# A nanobody against an enterococcal UmuC domain

The target was a UmuC domain-containing protein from Enterococcus, possibly just one domain of it: MDWNDNPKFIYEKEPSLDILCIDCKSFYSSVECVERGLNPLTTKLVVMSYPSDNPEERGSGLILASSPAAKKEYGISNVSRARDLPFPYPDDLIIAAPRMSYYMKKNMEINNVYRKYADENNHSVFSVDETFLDVTDSLKLYGCTTADELARIIQIDVCRTTGIYTTVGIGENCWLAKAALDLYM

The starting binder was a nanobody of 126 residues: QVQLQESGGGLVMTGGSLRLSCAVSGRFLDGYALAWFRQAPGKEREFVSGMIWRDGSTYSADSVKDRFTISRDKTKNTVYLQMNSLKPEDTAVYYCAAGLLSSSGIYSERDLYIYWGQGTQVTVSS

In silico complex, binder last:
Amino acid sequence: MDWNDNPKFIYEKEPSLDILCIDCKSFYSSVECVERGLNPLTTKLVVMSYPSDNPEERGSGLILASSPAAKKEYGISNVSRARDLPFPYPDDLIIAAPRMSYYMKKNMEINNVYRKYADENNHSVFSVDETFLDVTDSLKLYGCTTADELARIIQIDVCRTTGIYTTVGIGENCWLAKAALDLYM
Amino acid sequence: QVQLQESGGGLVMTGGSLRLSCAVSGRFLDGYALAWFRQAPGKEREFVSGMIWRDGSTYSADSVKDRFTISRDKTKNTVYLQMNSLKPEDTAVYYCAAGLLSSSGIYSERDLYIYWGQGTQVTVSS
């Protein structure tokens, strides 16, 4: 898919833009941590399709998300499954079932924060965990001379408001902002 | 909210073809993946074929990708599943589903789909 094909950002000729592509780190697992009052960076938590209610059974599903701590400890990849985890599960590892309503609600909360920094025409929700902002006209309002400065303000605001950590790619268009995000992931 | 209504199921002979339709109502479909799942008696609901509404890109289970084609008509807000070379193994209730896009790109997992239609029966006889 050509990811620069975001039709919401229809621009006049000769634009000079500051575009942010903002991604929520390990989104599903981060939401599960936050909803439990736990730190998303230090808690060992995986979100697993089809976990077992029986603690003596492993479950059979795909790992849909893993907190950074669980990923580091257990070597979790994009295609890891329940069978790839140590069993019996360690006492400090939390296995959570997916709760899409919670992730949708958290997405709404995060995007409400973004609305401080870009109006509706400059704000494009790309997925449950990725959003584009055109902050070109907002830099002066927040005392910023670069998009990087405003990106930092936004990241702090999202974290304080929602508990969710983000990464940001910055570019002159959506394609470059997404490419910058993917390079530094 | 997204509402989904399937149609087009029925009885068909082995080797035949059938086209399923899913009427989709709701706003902001550009944030969604649309998919077909199926459930045979005594089995779990399994992924068949899906697409990203925004750009029309598609993905299908290996067992059907040379026989089934998912498509859409944006003007009618409708998703289709064209099923060719049908086999008795394809007998199932077929469900249309909608789920949120995510950067993970994993759209074959049932638990990621929020909205579901009521299902339409497909029966392939010998």
């Amino acid at each position: 898919m050509d990811w620069n094909d975001n039709p919401k950002f229809i621009y006049e000729k000769e634009p000079s833009l500051d575009i942010l592509c903002i991604d929520c780190k390990s989104f599903y697992s981060s939401v599960e941590c936050v909803e439990r009052g736990l730190n998303p960076l230090t808690t060992k938590l995986v979100v697993m399709s089809y976990p077992s209610d029986n603690p003596e059974e492993r479950g059979s599903g795909l790992i849909l998300a893993s907190s950074p701590a669980a990923k580091k400890e257990y070597g979790i990849s994009n295609v890891s499954r329940a069978r790839d985890l140590p069993f019996p599960y360690p006492d400090d590892l939390i296995i959570a079932a997916p709760r899409m309503s919670y992730y949708m609600k958290k997405n709404m909360e995060i995007n409400n924060v973004y609305r401080k920094y870009a109006d509706e025409n400059n704000h494009s929700v790309f997925s449950v965990d990725e959003t584009f902002l055109d902050v070109t006209d907002s830099l002066k309002l927040y005392g910023c001379t670069t998009a990087d400065e405003l990106a930092r303000i936004i990241q702090i605001d999202v974290c304080r408001t929602t508990g969710i950590y983000t990464t940001v790619g910055i570019g002159e268009n959506c394609w470059l902002a997404k490419a910058a995000l993917d390079l530094y992931m | 909210q997204v509402q989904l209504q399937e149609s087009g199921g029925g009885l068909v002979m082995t080797g035949g073809s059938l086209r399923l339709s899913c009427a989709v109502s709701g706003r902001f479909l550009d944030g969604y993946a649309l998919a077909w799942f199926r459930q045979a008696p005594g089995k779990e609901r399994e992924f068949v074929s899906g697409m990203i509404w925004r750009d029309g890109s598609t993905y299908s289970a290996d067992s059907v990708k040379d026989r089934f084609t998912i498509s859409r008509d944006k003007t009618k807000n409708t998703v289709y599943l064209q099923m060719n070379s049908l086999k008795p193994e394809d007998t199932a209730v077929y469900y249309c589903a909608a789920g949120l896009l995510s950067s993970s790109g994993i759209y074959s997992e049932r638990d990621l789909y929020i909205y579901w239609g009521q299902g339409t029966q497909v029966t392939v006889s010998s």

The site had two neighboring parts. One ran along target residues F126 to D129, beside the helix carrying M100 and M104. The other took in the target's Y28, S49, L62, L64 and P98. The nanobody's CDR3 spanned both, while CDR2 reached target F126. Numbering is sequential along each chain and follows no antibody scheme.

All structures and binding outcomes here were computed, and none was measured. At each step a script made swaps in the best design so far, which we will call the reference.

## The far end of CDR3, and CDR2

The first step combined I106R, D111G and I114V, and was predicted to diminish binding. These CDR3 residues had rested against the target: I106 on L62, D111 on P98, and I114 on M100 and M104. The variant could not be placed reliably. Adding charge beside a leucine and trimming the other side chains may have weakened the packing, but we cannot separate the effects.

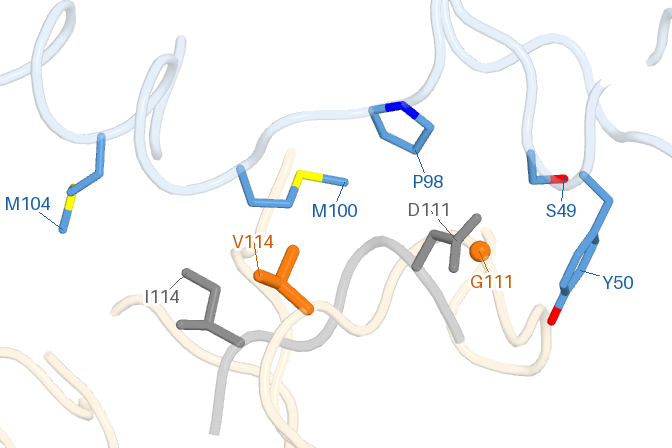
D111G and I114V near target P98, M100 and M104, with old side chains gray, new ones orange and target residues blue. These views use one predicted model apiece and draw its polar contacts as dashes; the text goes by what most predictions agree on, which may be fewer bonds.

With R54E, D111L and Y115D, predicted binding fell sharply. The binder's R54, in CDR2, had lain against target F126 and hydrogen-bonded to its backbone, a bond that glutamate is poorly equipped to donate. The binder also lost its aspartate at target P98 and a tyrosine that grazed M104. No dependable complex emerged to show which mattered.

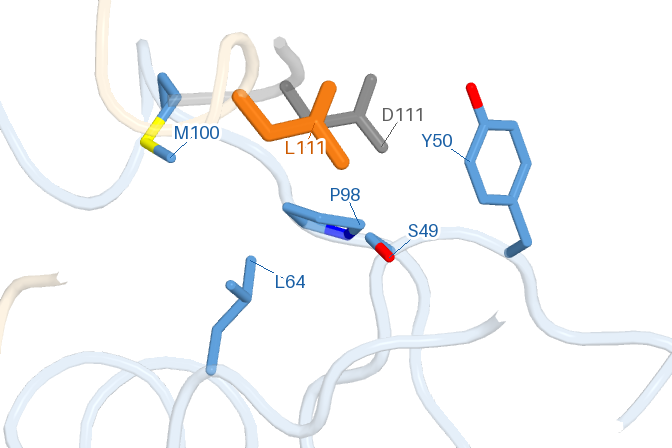
D111L near target S49, Y50 and P98.

Next came R54M, S103H and D111F, predicted to diminish binding greatly, with the binder's placement again unresolved. Methionine kept a long side chain at 54 but lacked arginine's donors. The binder's S103 had hydrogen-bonded to target D129 through both backbone and side chain, an arrangement a bulky histidine might disrupt. The reference remained the starting design.

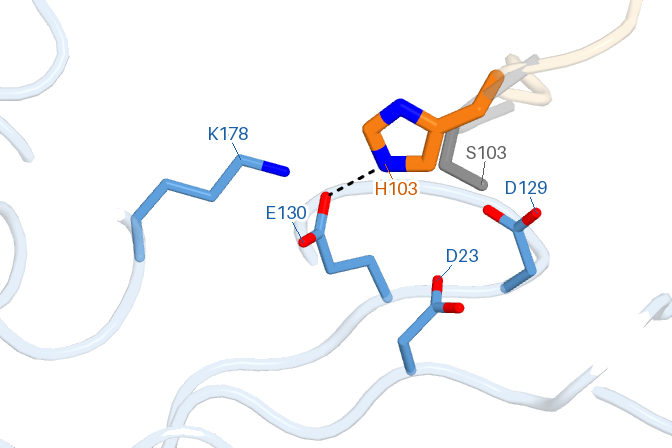
S103H near target D23, D129 and E130.

## The target's V125 to D129 stretch

Step four, L101T alone, was predicted to boost binding. The binder's leucine had packed on target S127 and made a backbone-to-backbone hydrogen bond with V128. With threonine the nanobody shifted, and the residue's backbone bonded to target Y28 instead.

Binder L100 gained packing on target Y28, and binder Y107 replaced I106 against target L62. Yet binder S103 lost its bonds to target D129, and binder R27 approached the like-charged target R115. A smaller, polar residue may have suited this spot, though such mixed changes gave no simple explanation. This design became the reference.

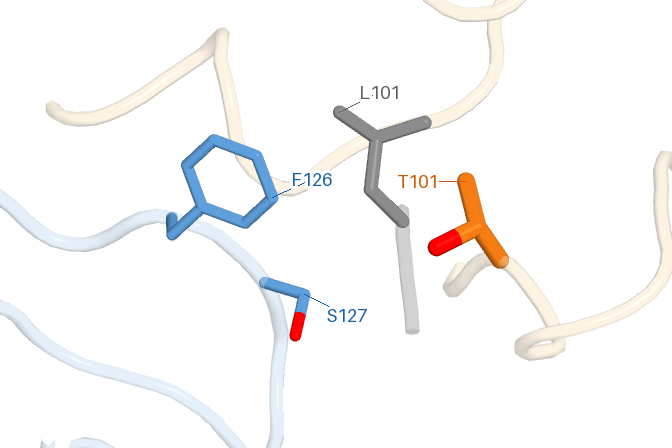
L101T beside target F126 and S127.

A large predicted boost in binding followed G31R, L100F and E109S. In CDR1, glycine had only brushed the target, whereas R31 packed on V125 and hydrogen-bonded to its backbone. The binder's F100 kept the leucine's contacts with target M104 and V128, though not those with Y28 and M100. Its S109 bonded to target S49, where glutamate had leaned on Y50.

The nanobody shifted again. Its T101 now paired backbones with target V128, its S103 bonded to target D23 and D129, and the approach between binder R27 and target R115 disappeared. Binder Y32 and Y107 gave up their packing. No single swap could take the credit, and all three were carried forward.

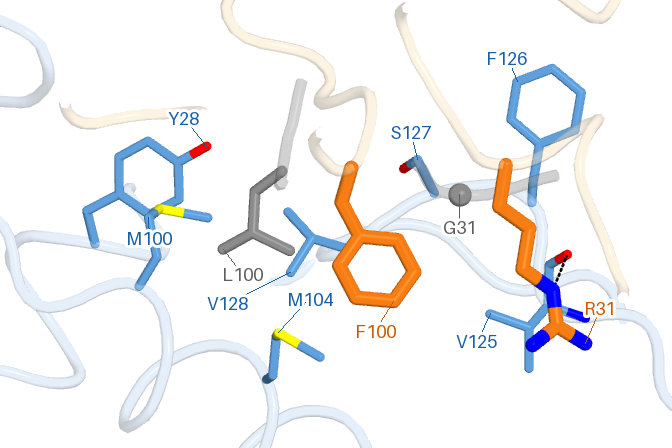
L100F and G31R near target M104, V125, F126 and V128.

## Around target S49, L64 and Y28

Together, I106L, R110Q and D111Q were predicted to diminish binding. Binder residue 106 kept target L64 but lost L62. Both glutamines packed on and hydrogen-bonded to target Y50, but the bond from binder D111 to target S49 went, as did that from binder S103 to target D23. The gains at Y50 apparently did not repay the losses.

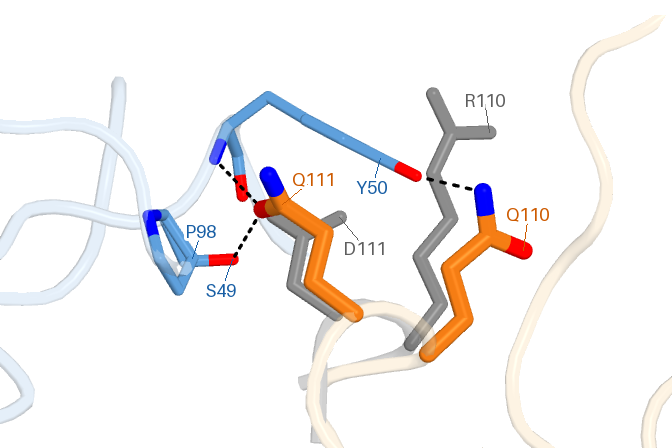
D111Q and R110Q near target S49, Y50 and P98.

On its own, S102R was predicted to diminish binding severely. The binder's serine had sat in light contact with target Y28 and S127 to D129. Arginine packed on Y28 and bonded to the backbone of target L64, while binder I106 lost its hold on L64. New contacts did not make a better design, perhaps because this position had little room for a long, charged side chain.

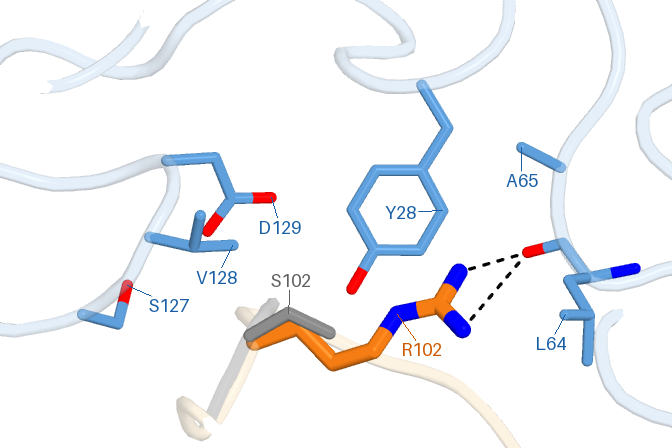
S102R among target Y28, L64 and S127 to D129.

Predicted binding also dropped steeply with F100Q, S103V and S109I, and no reliable arrangement was found. These swaps put a polar residue against the target's hydrophobic M104 and V128, and removed the binder hydroxyls serving target D23, D129 and S49. Each was a plausible chemical mismatch.

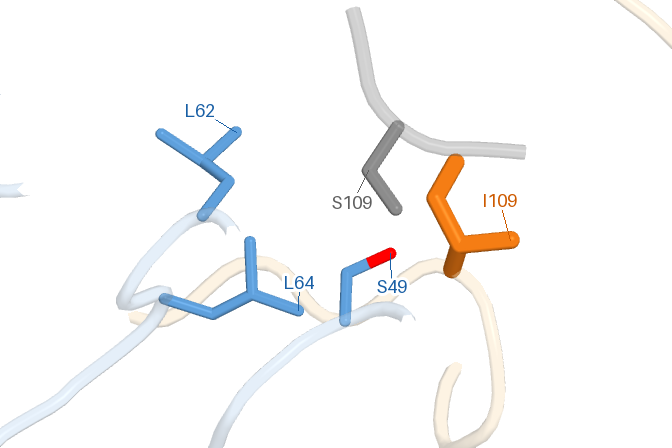
S109I near target S49, L62 and L64, with the variant laid onto the earlier design's pose.

## CDR1 and the patch at target M104 and V128

Step nine made D30S, F100L and S109E, which were predicted to diminish binding. Binder position 30 lost its faint touch on target N4 and F126. The leucine still packed on target M104 and V128, and the glutamate still bonded to S49, adding contact with L62 and L64. Elsewhere, however, the binder lost the hydrogen bonds from R31, S103 and D111 to target V125, D23 and S49, respectively. The cost may have been spread across the interface.

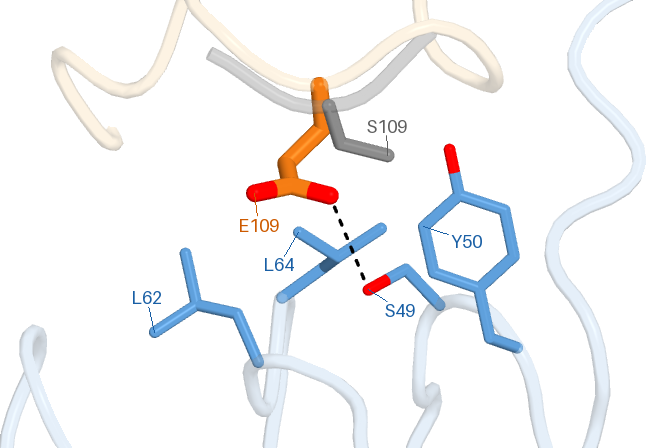
S109E near target S49, Y50, L62 and L64.

Restoring three starting residues with R31G, F100L and T101L was predicted to diminish binding markedly. Glycine left target V125 without its CDR1 partner. Both leucines met target V128, with L100 also on M104 and L101 on S127. Binder S102 gained a bond to target Y28, while binder S103 lost the one to D23. This design was simply the start plus E109S, so that serine alone could not account for the progress so far.

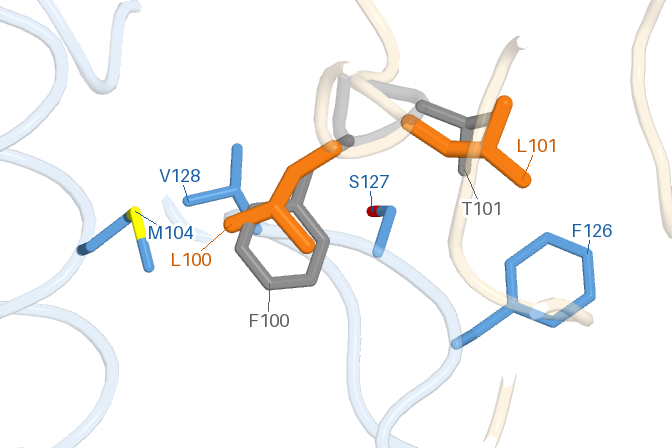
T101L and F100L near target M104, S127 and V128.

F100Y left predicted binding essentially unchanged. Tyrosine packed on target M104 and V128 just as phenylalanine had, and its hydroxyl found no new bond. The patch seemed to accept either ring, and the reference kept F100.

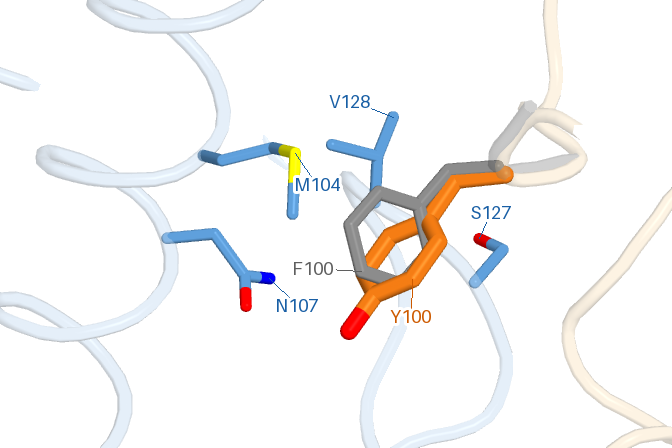
F100Y near target M104, N107 and V128.

For R31E, R54F and F100P, the prediction was greatly diminished binding, with no trustworthy placement. The binder lost both arginines that had bonded to the target backbone at V125 and F126. Proline also replaced the ring on target M104 and V128, and may have constrained the CDR3 backbone unfavorably.

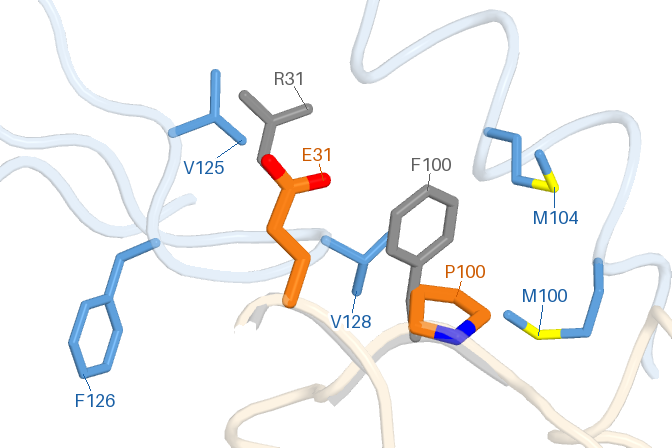
R31E and F100P near target M104, V125 and V128, with the variant laid onto the earlier design's pose.

The swaps R54S, T101N and I114L were predicted to diminish binding heavily. Serine was probably too short to reach target F126 as arginine had. The other swaps changed the residue paired with target V128 and the branching of the side chain on target M100 and M104. Without a settled complex, their individual roles stayed unknown.

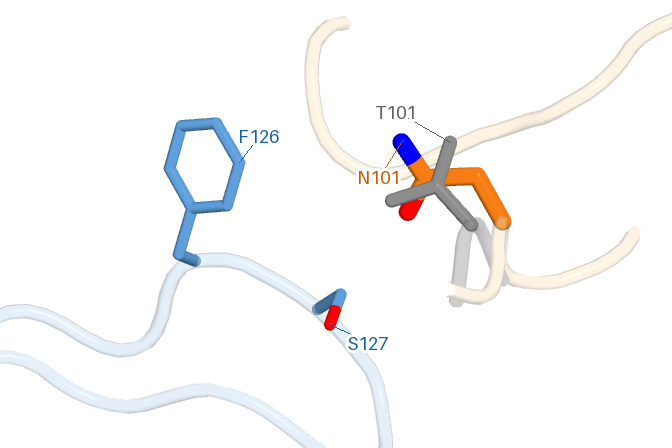
T101N beside target F126 and S127.

A large loss of predicted binding came with R31K, L112A and Y115L, and this variant too had no convincing position on the target. Lysine kept the charge near target V125 but lacked arginine's flat, multi-donor tip. Alanine removed most of the side chain that had packed on target Y28 and L64, and leucine replaced the ring skimming M104. We cannot conclude that lysine itself was unsuitable.

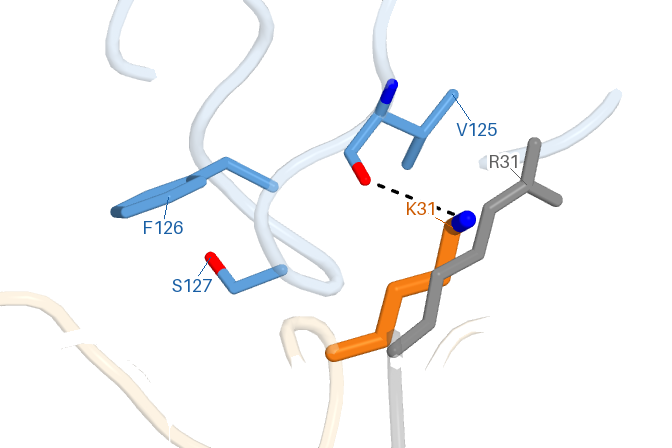
R31K near target V125, F126 and S127.

F100I, made alone, was predicted to diminish binding. Isoleucine still packed on target M104 and V128 and added S127. Binder S102 gained a bond to target Y28, and binder S103 lost its bond to D23. Set beside the tyrosine result, this suggested that a flat ring fitted the patch better than a branched aliphatic side chain.

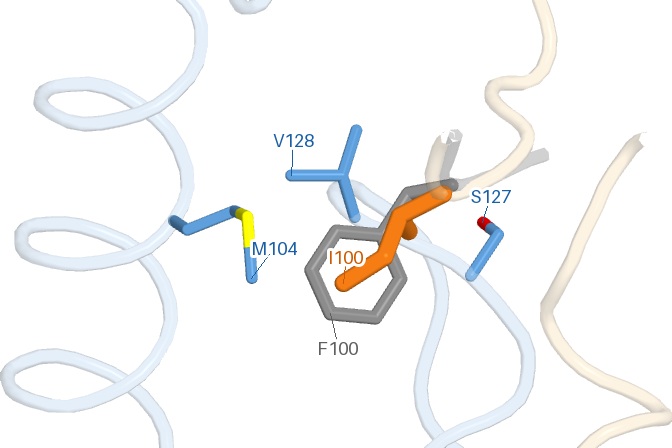
F100I near target M104, S127 and V128.

Y115F made no appreciable difference to predicted binding, so the reference stayed. Either ring only grazed target M104, suggesting that the hydroxyl contributed little. The bond from binder S103 to target D23 vanished here too, so its loss alone was unlikely to explain the earlier declines.

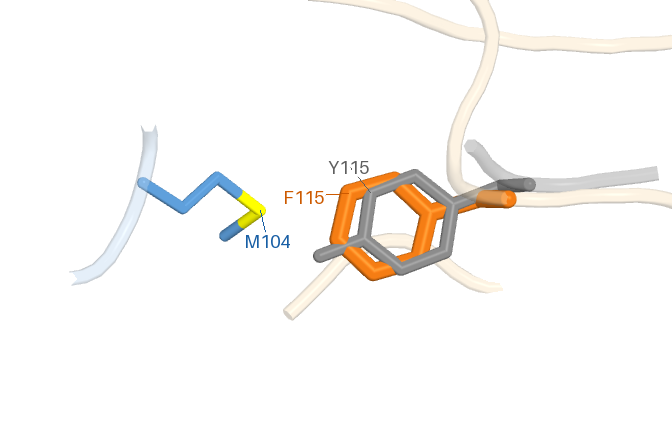
Y115F beside target M104.

## CDR3 from target L62 to D129

The combination G99A, I106H and L112M was predicted to boost binding. Neither glycine nor alanine at binder position 99 held a steady target contact. H106 kept the isoleucine's packing on target L62 and L64 and also reached N78, a mixed surface that may suit a polar ring. The flexible M112 stayed on target Y28 and traded L64 for M100.

Binder F100 added packing on target N107 and S127, and binder Y115 settled onto M104, although binder S103 let go of target D23 and E130. Broader packing may explain the gain, but no swap was isolated. All three entered the reference.

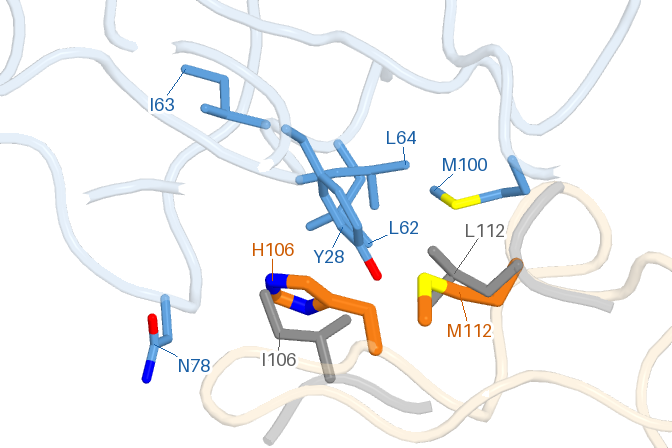
I106H and L112M near target Y28, L62, L64, N78 and M100.

R54Q, S103Y and R110S were predicted to diminish binding sharply, and the complex could not be modeled with confidence. Binder R110 had only brushed target P51 and S52. The likelier causes were shortening and neutralizing the arginine at target F126, or putting a large ring where serine had bonded to target D129.

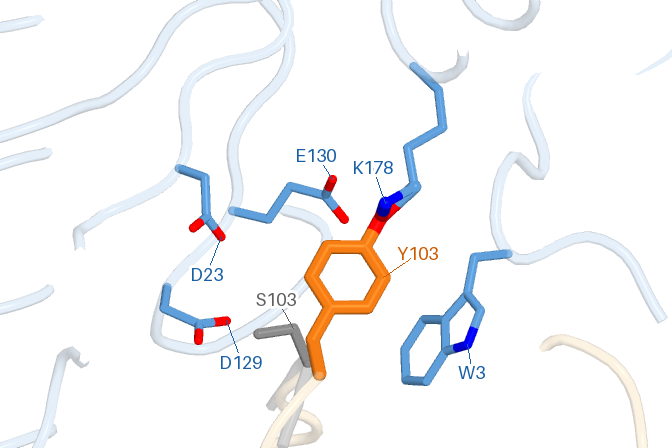
S103Y near target D23, D129 and E130.

## The whole interface

The best design overall came from step seventeen: QVQLQESGGGLVMTGGSLRLSCAVSGRFLDRYALAWFRQAPGKEREFVSGMIWRDGSTYSADSVKDRFTISRDKTKNTVYLQMNSLKPEDTAVYYCAAAFTSSSGHYSSRDMYIYWGQGTQVTVSS

It carried G31R, G99A, L100F, L101T, I106H, E109S and L112M. Its predicted binding was far stronger than the start's, and its interface was modeled confidently, although framework E44 sat near the like-charged target D53.

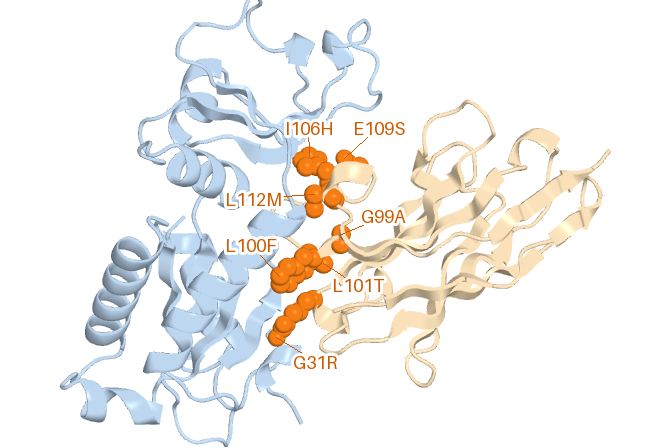
The final complex, with the target pale blue, the binder pale orange and side chains that differ from the start as orange spheres.

What did this target want? The predictions favored a binder that hydrogen-bonded along its V125 to D129 stretch: R31 and R54 to the backbone of V125 and F126, T101 to that of V128, and S103 to D129. They favored an aromatic ring at binder position 100, against target M104 and V128, and a small residue at 102.

Around that core, the favored design placed M112 and I114 on the target's Y28, M100 and M104, H106 on its L62, L64 and N78, and S109 and D111 in hydrogen bonds to its S49. Those choices rested on grouped swaps and were less certain.

The clearest things to avoid were arginine at binder position 102 and isoleucine in place of the ring at 100. Every design that replaced R54 or S103 also had much weaker predicted binding, though always alongside other swaps, so the predictions favored keeping both.